# Designing a minibinder against a bacterial four-helix bundle protein

The target is a bacterial four-helix bundle protein, shown here as a sequence that may be a single domain. Its site combines the N-terminal segment, a loop with its flanking helices, and one face of a helix toward the C-terminus.

Target: MLKSFRELEVWQKAHVVVLDIYRITDSFPERERFGITAQLRRAGASVPANIAEGFARRTTREFLQSLAVANGSLEETRYFLLLSRDLRYLRAPDYEKVERQCDSVAQMLAALSRSLANRSRAVSETRVAGRGSRVATAANKETKGR

Starting binder, 89 residues: SDEELEELAKMSLKQLAQLLQKLEKREEEGEEDDDLERYIMQTFAIFVQRLMKKHPDLSAEELADIAAAFIDGGSGSSEGLAYYESFVS

Nothing here has been measured: all structures and binding effects are model predictions. Each variant is built on the working design, the best one so far, and compared with it.

## 1. I71L

Binder I71, on helix 4, rests against target R119 and A122. With I71L, the predicted interaction is undisturbed. Leucine keeps the R119 contact and loses A122, while binder E61 reaches target R114. Either aliphatic shape seems adequate here, and the working design keeps I71.

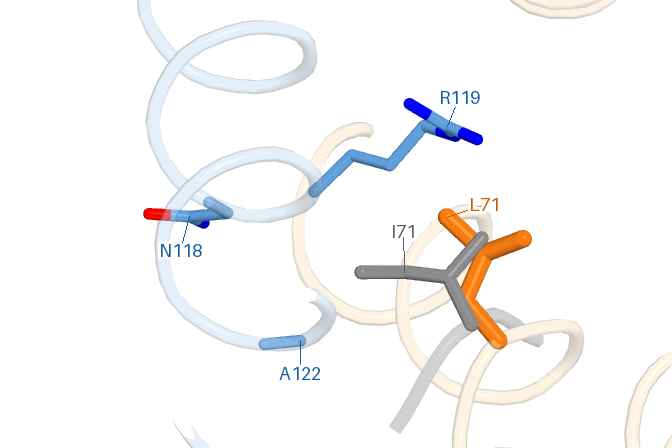
I71L near target N118, R119 and A122, with the old side chain gray, the new one orange and target residues blue. Here and below, any dashes link polar atoms that lie close in one sampled model; only those that persist from model to model count as bonds in the text.

## 2. F44Q+Q49D

On binder helix 3, F44 lies against target S115, L116 and R119, and Q49 touches target E9 and hydrogen-bonds to its backbone. The F44Q+Q49D variant shows unchanged binding in the model. Q44 still touches L116 and R119 and hydrogen-bonds to S115, while D49 bonds to the backbone of target E9 and V10. The mutations could each be neutral or could offset one another. Neither is kept from this variant.

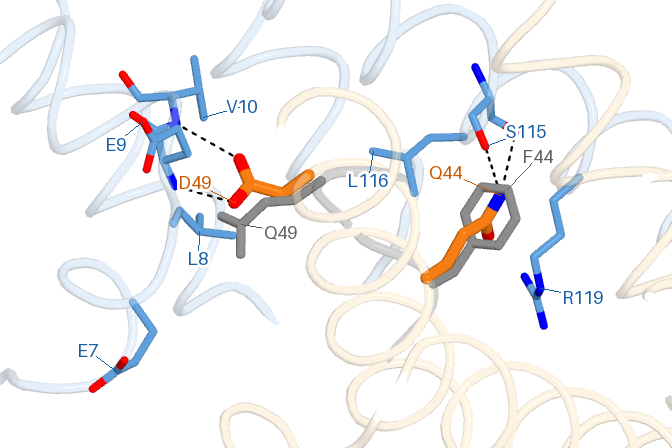
F44Q+Q49D with target E7 to V10, S115, L116 and R119.

## 3. L5K

Binder L5, on helix 1, contacts target S4. The L5K variant is expected to bind about as well as the working design. Lysine finds no stable partner, and the pose shifts: binder I46 meets target E7 as binder A9 leaves it. The leucine contact appears dispensable at this stage, though L5 stays.

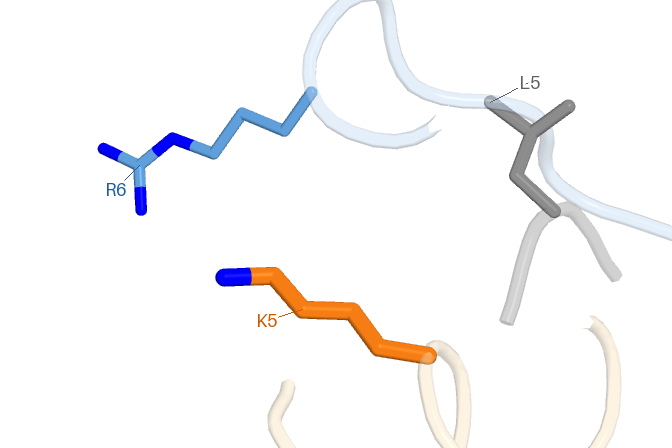
L5K near target R6, with the old binder overlaid on the new pose.

## 4. L63V

Binder L63, on helix 4, sits against target A111. When L63V is introduced, predicted binding improves. Valine touches the same alanine, so the contacts do not explain the gain, although a β-branched side chain may fit this spot better. L63V enters the working design.

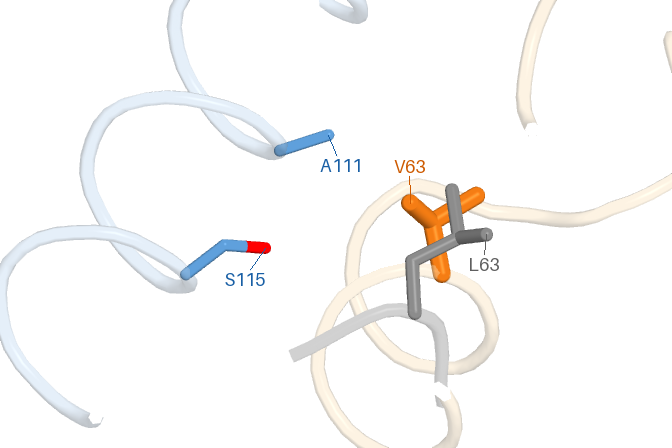
L63V beside target A111 and S115.

## 5. A9F

Binder A9, on helix 1, touches target E7. A9F reinforces the modelled interaction and is carried forward. The phenylalanine itself makes no lasting target contact, but the pose moves. Binder Q15 and Y39 gain hydrogen bonds to target K3 and the M1 backbone, respectively. Binder E37 replaces E24 and E27 in pairing with target R119, and binder L5 leaves target S4. The benefit is probably indirect, arising from how the binder sits.

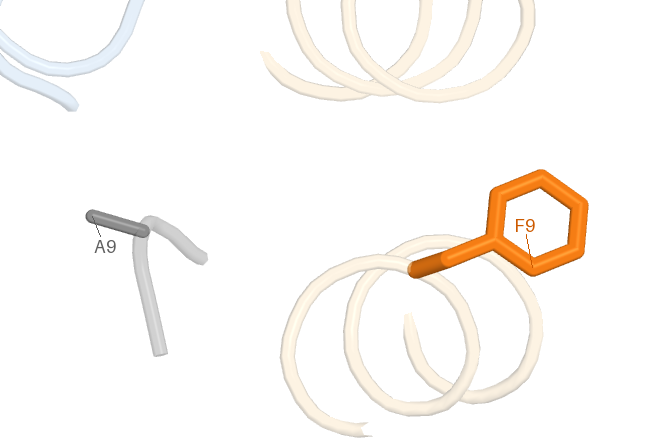
A9F, with the old binder overlaid on the new pose and no target residue close enough to draw.

## 6. R38Q+Q49D

Binder R38, on helix 3, touches target L2 and R58 and bonds to the A56 backbone, with its positive charge close to that of R58. Binder Q49 now bonds to the backbone of target V10 and M108. The R38Q+Q49D variant shows improved predicted binding and becomes the working design.

Q38 keeps the R58 contact and bonds to the backbone of target A56 and R57, while D49 bonds to that of E9 and V10. The pose shifts again, bringing binder L5 and F9 onto target S4, and F9 onto E7, while the new Q15, E37 and Y39 interactions disappear. Relief of charge repulsion and a carboxylate suited to backbone NH groups are both plausible reasons, but neither mutation is tested alone.

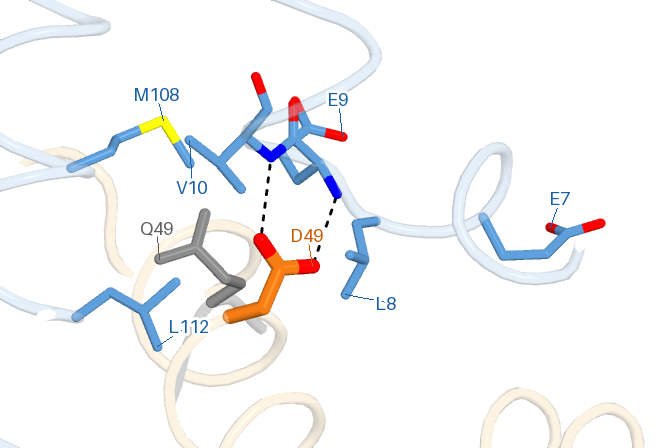
Q49D with target E7 to V10, M108 and L112.

## 7. E6K

Binder E6, on helix 1, only grazes target M1. The E6K variant is predicted to bind far less tightly than the working design. Lysine has no persistent target contact, binder L5 and F9 lose their hold on target S4 and E7, and binder Y39 and Q42 engage target K3. E6 forms a salt bridge with K3 in the starting design, so its negative charge may help position helix 1 near the target's N-terminus. E6 stays.

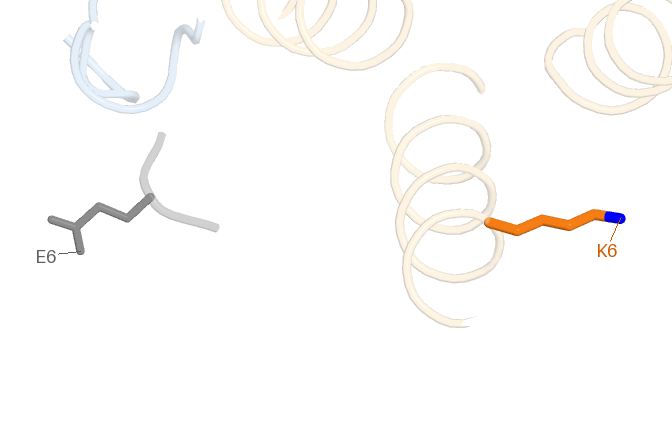
E6K, with the old binder overlaid on the new pose and no target residue within drawing range.

## 8. V48A

Binder V48, on helix 3, nestles against target L112 and S115. When V48A is introduced, computed binding is greatly weakened. Alanine scarcely reaches either residue, the pose shifts, and binder L5 and F9 lose their target contacts. Removing two methyl groups likely leaves a gap in the nonpolar packing, so valine is retained.

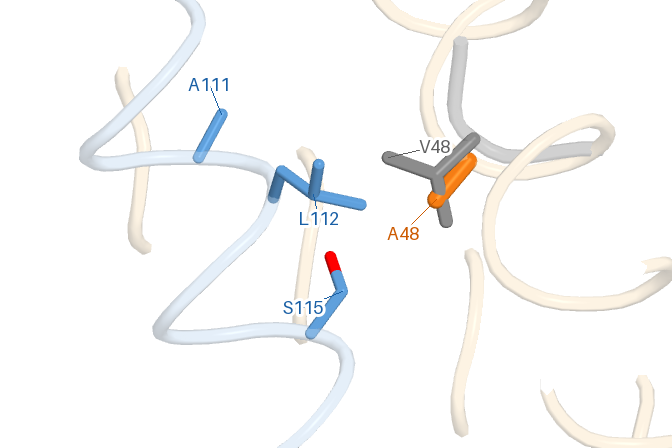
V48A opposite target A111, L112 and S115.

## 9. V48N

The same binder valine, facing target L112 and S115, becomes asparagine. V48N undermines the predicted interaction, though less severely than V48A. Asparagine touches L112 and hydrogen-bonds to S115, and binder L5 and F9 reach target F55. Similar bulk may preserve some packing, but an amide is probably a poor partner for leucine. The working design keeps V48.

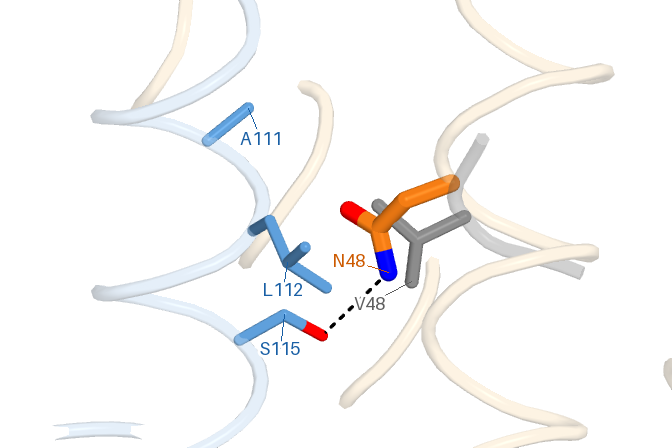
V48N opposite target A111, L112 and S115.

## 10. I46V

Binder I46, on helix 3, leans on target F55. The I46V variant shows no real change in modelled binding. Valine still reaches the ring, suggesting that the extra methyl group contributes little. I46 remains.

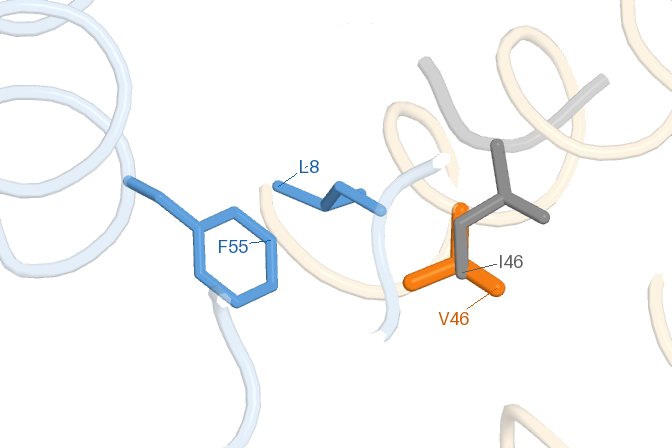
I46V near target L8 and F55.

## 11. A60H

Binder A60, on helix 4, faces target A110 and A111. The A60H variant is expected to bind as well as the working design. Histidine keeps both contacts and adds a hydrogen bond to target Q107. There seems to be room for it, but the bond may only replace one to water. It is not adopted.

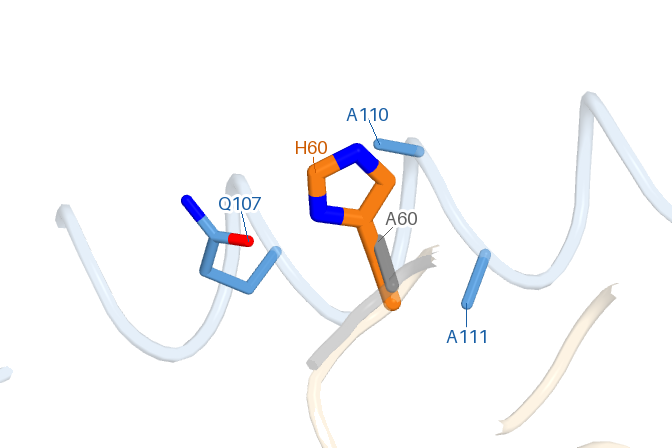
A60H with target Q107, A110 and A111.

## 12. A45S

Binder A45, on helix 3, meets target F55 and F63. When A45S is introduced, predicted binding is essentially unchanged. Serine keeps F55 and loses F63, while binder E37 gains a contact with target T59. Small size may matter more than polarity here. Alanine stays.

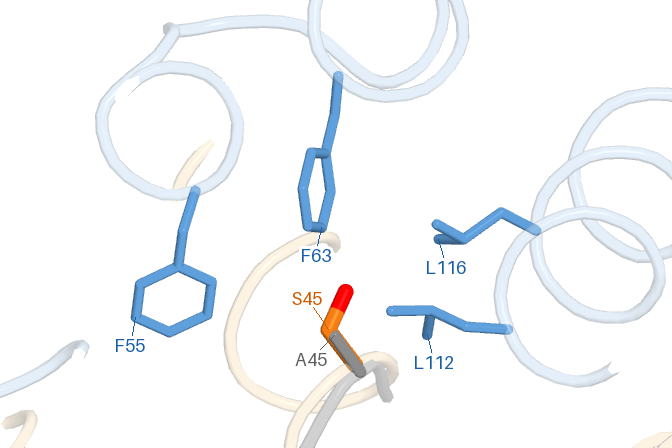
A45S among target F55, F63, L112 and L116.

## 13. L5F

Binder L5 is again in contact with target S4 in the working design. L5F leaves the computed interaction undisturbed. The ring keeps S4 and also reaches target F55, without evident benefit. Together with L5K, this suggests a permissive position, and leucine is kept.

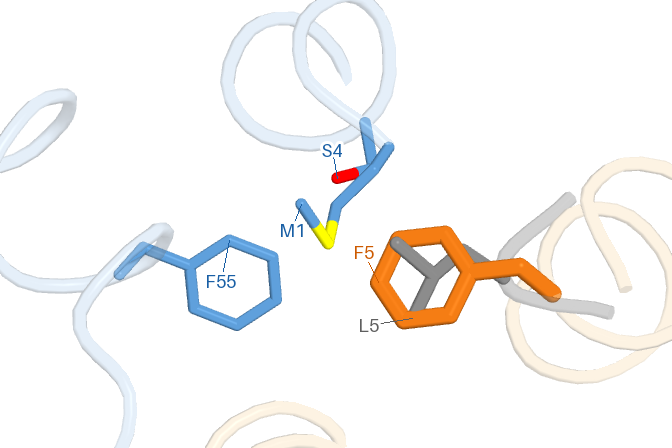
L5F near target M1, S4 and F55.

## 14. D49H

Binder D49 touches target L8 and E9 and bonds to the backbone of E9 and V10. The D49H variant shows reduced binding in the model. Histidine adds contacts with target V10 and L112, and binder M52 reaches target A111, but the E9 backbone bond is lost. Broader packing apparently cannot replace a compact carboxylate holding two neighboring backbone groups. D49 is retained.

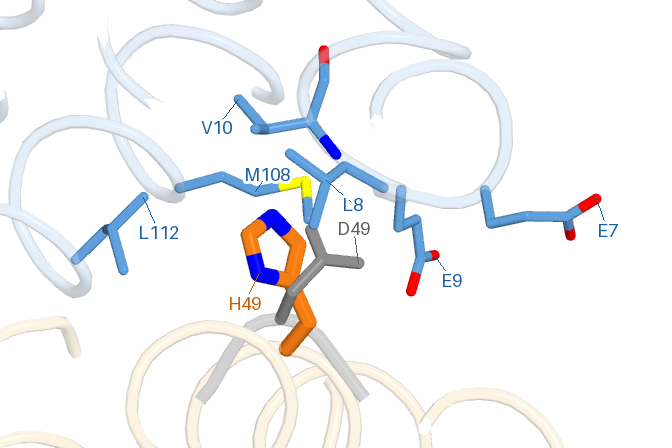
D49H with target E7 to V10, M108 and L112.

## 15. E6V

Binder E6, with its faint contact to target M1, becomes valine. The E6V variant is predicted to bind much less tightly than the working design. Valine has no stable partner, and binder L5 and F9 again let go of target S4 and E7, while binder Q42 and I46 engage target K3. Since neutral and positive replacements both cost heavily, losing glutamate is the likely cause, though its direct contact is too slight to explain the effect. E6 is kept.

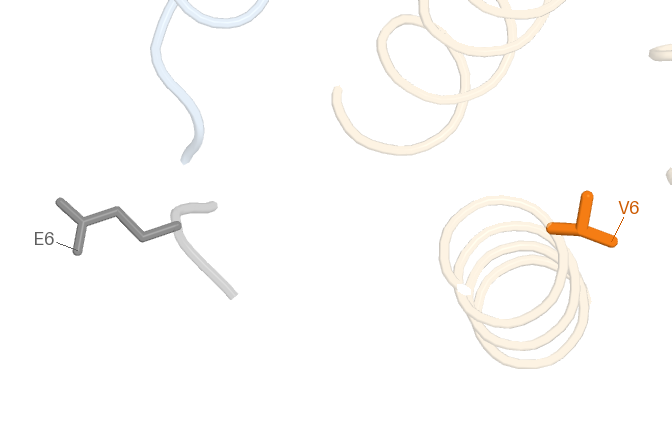
E6V, with the old binder overlaid on the new pose and no target residue near enough to show.

## 16. V63I

Binder V63 rests on target A111. When V63I is introduced, modelled binding stays about the same. Isoleucine keeps that contact, and binder M52 also reaches A111. Isoleucine is as large as the original leucine, so β-branching may matter more than size. Valine stays.

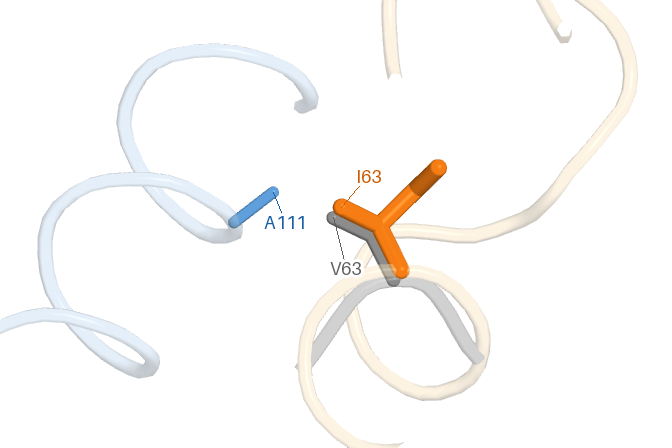
V63I beside target A111.

## The final design

The best design overall carries A9F+R38Q+Q49D+L63V. It is predicted to bind far better than the starting design, with a confidently modelled interface.

Final binder: SDEELEELFKMSLKQLAQLLQKLEKREEEGEEDDDLEQYIMQTFAIFVDRLMKKHPDLSAEEVADIAAAFIDGGSGSSEGLAYYESFVS

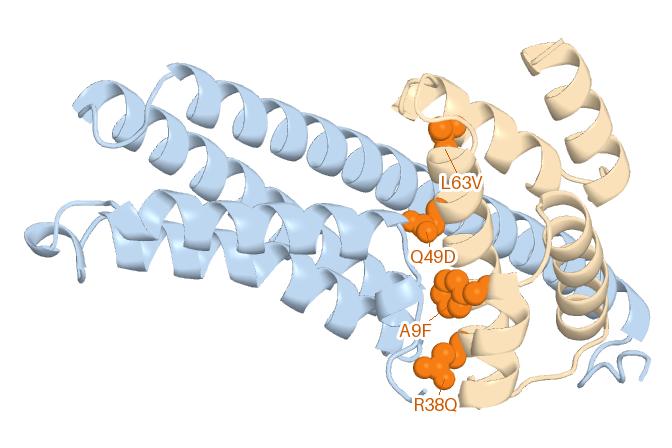
The final complex, with the target pale blue, the binder pale orange and side chains that differ from the start as orange spheres.

## What the target wants

The predictions favor an interface centered on binder helix 3. Position 48 needs nonpolar bulk against target L112 and S115, and valine is the best of those tried. Position 49 prefers aspartate to histidine for holding the backbone of target E9 and V10. Neutral Q38 beside target R58 is favored in combination with D49. Binder M41, Q42, A45 and I46 cover the region of target F55 and F63.

On helix 4, the model prefers a β-branched residue at 63 against target A111. On helix 1, it favors phenylalanine at 9 and glutamate at 6, both of which may act through placement of the binder. Binder E24, E27, D35 and E61 form salt bridges with the target's arginines, though none is tested by mutation. Binder positions 5, 45, 46, 60 and 71 tolerate the substitutions tried.

The predictions argue against replacing E6, shrinking V48 or making it polar, and putting histidine at 49. Added contacts alone, as with L5F and A60H, bring no predicted gain.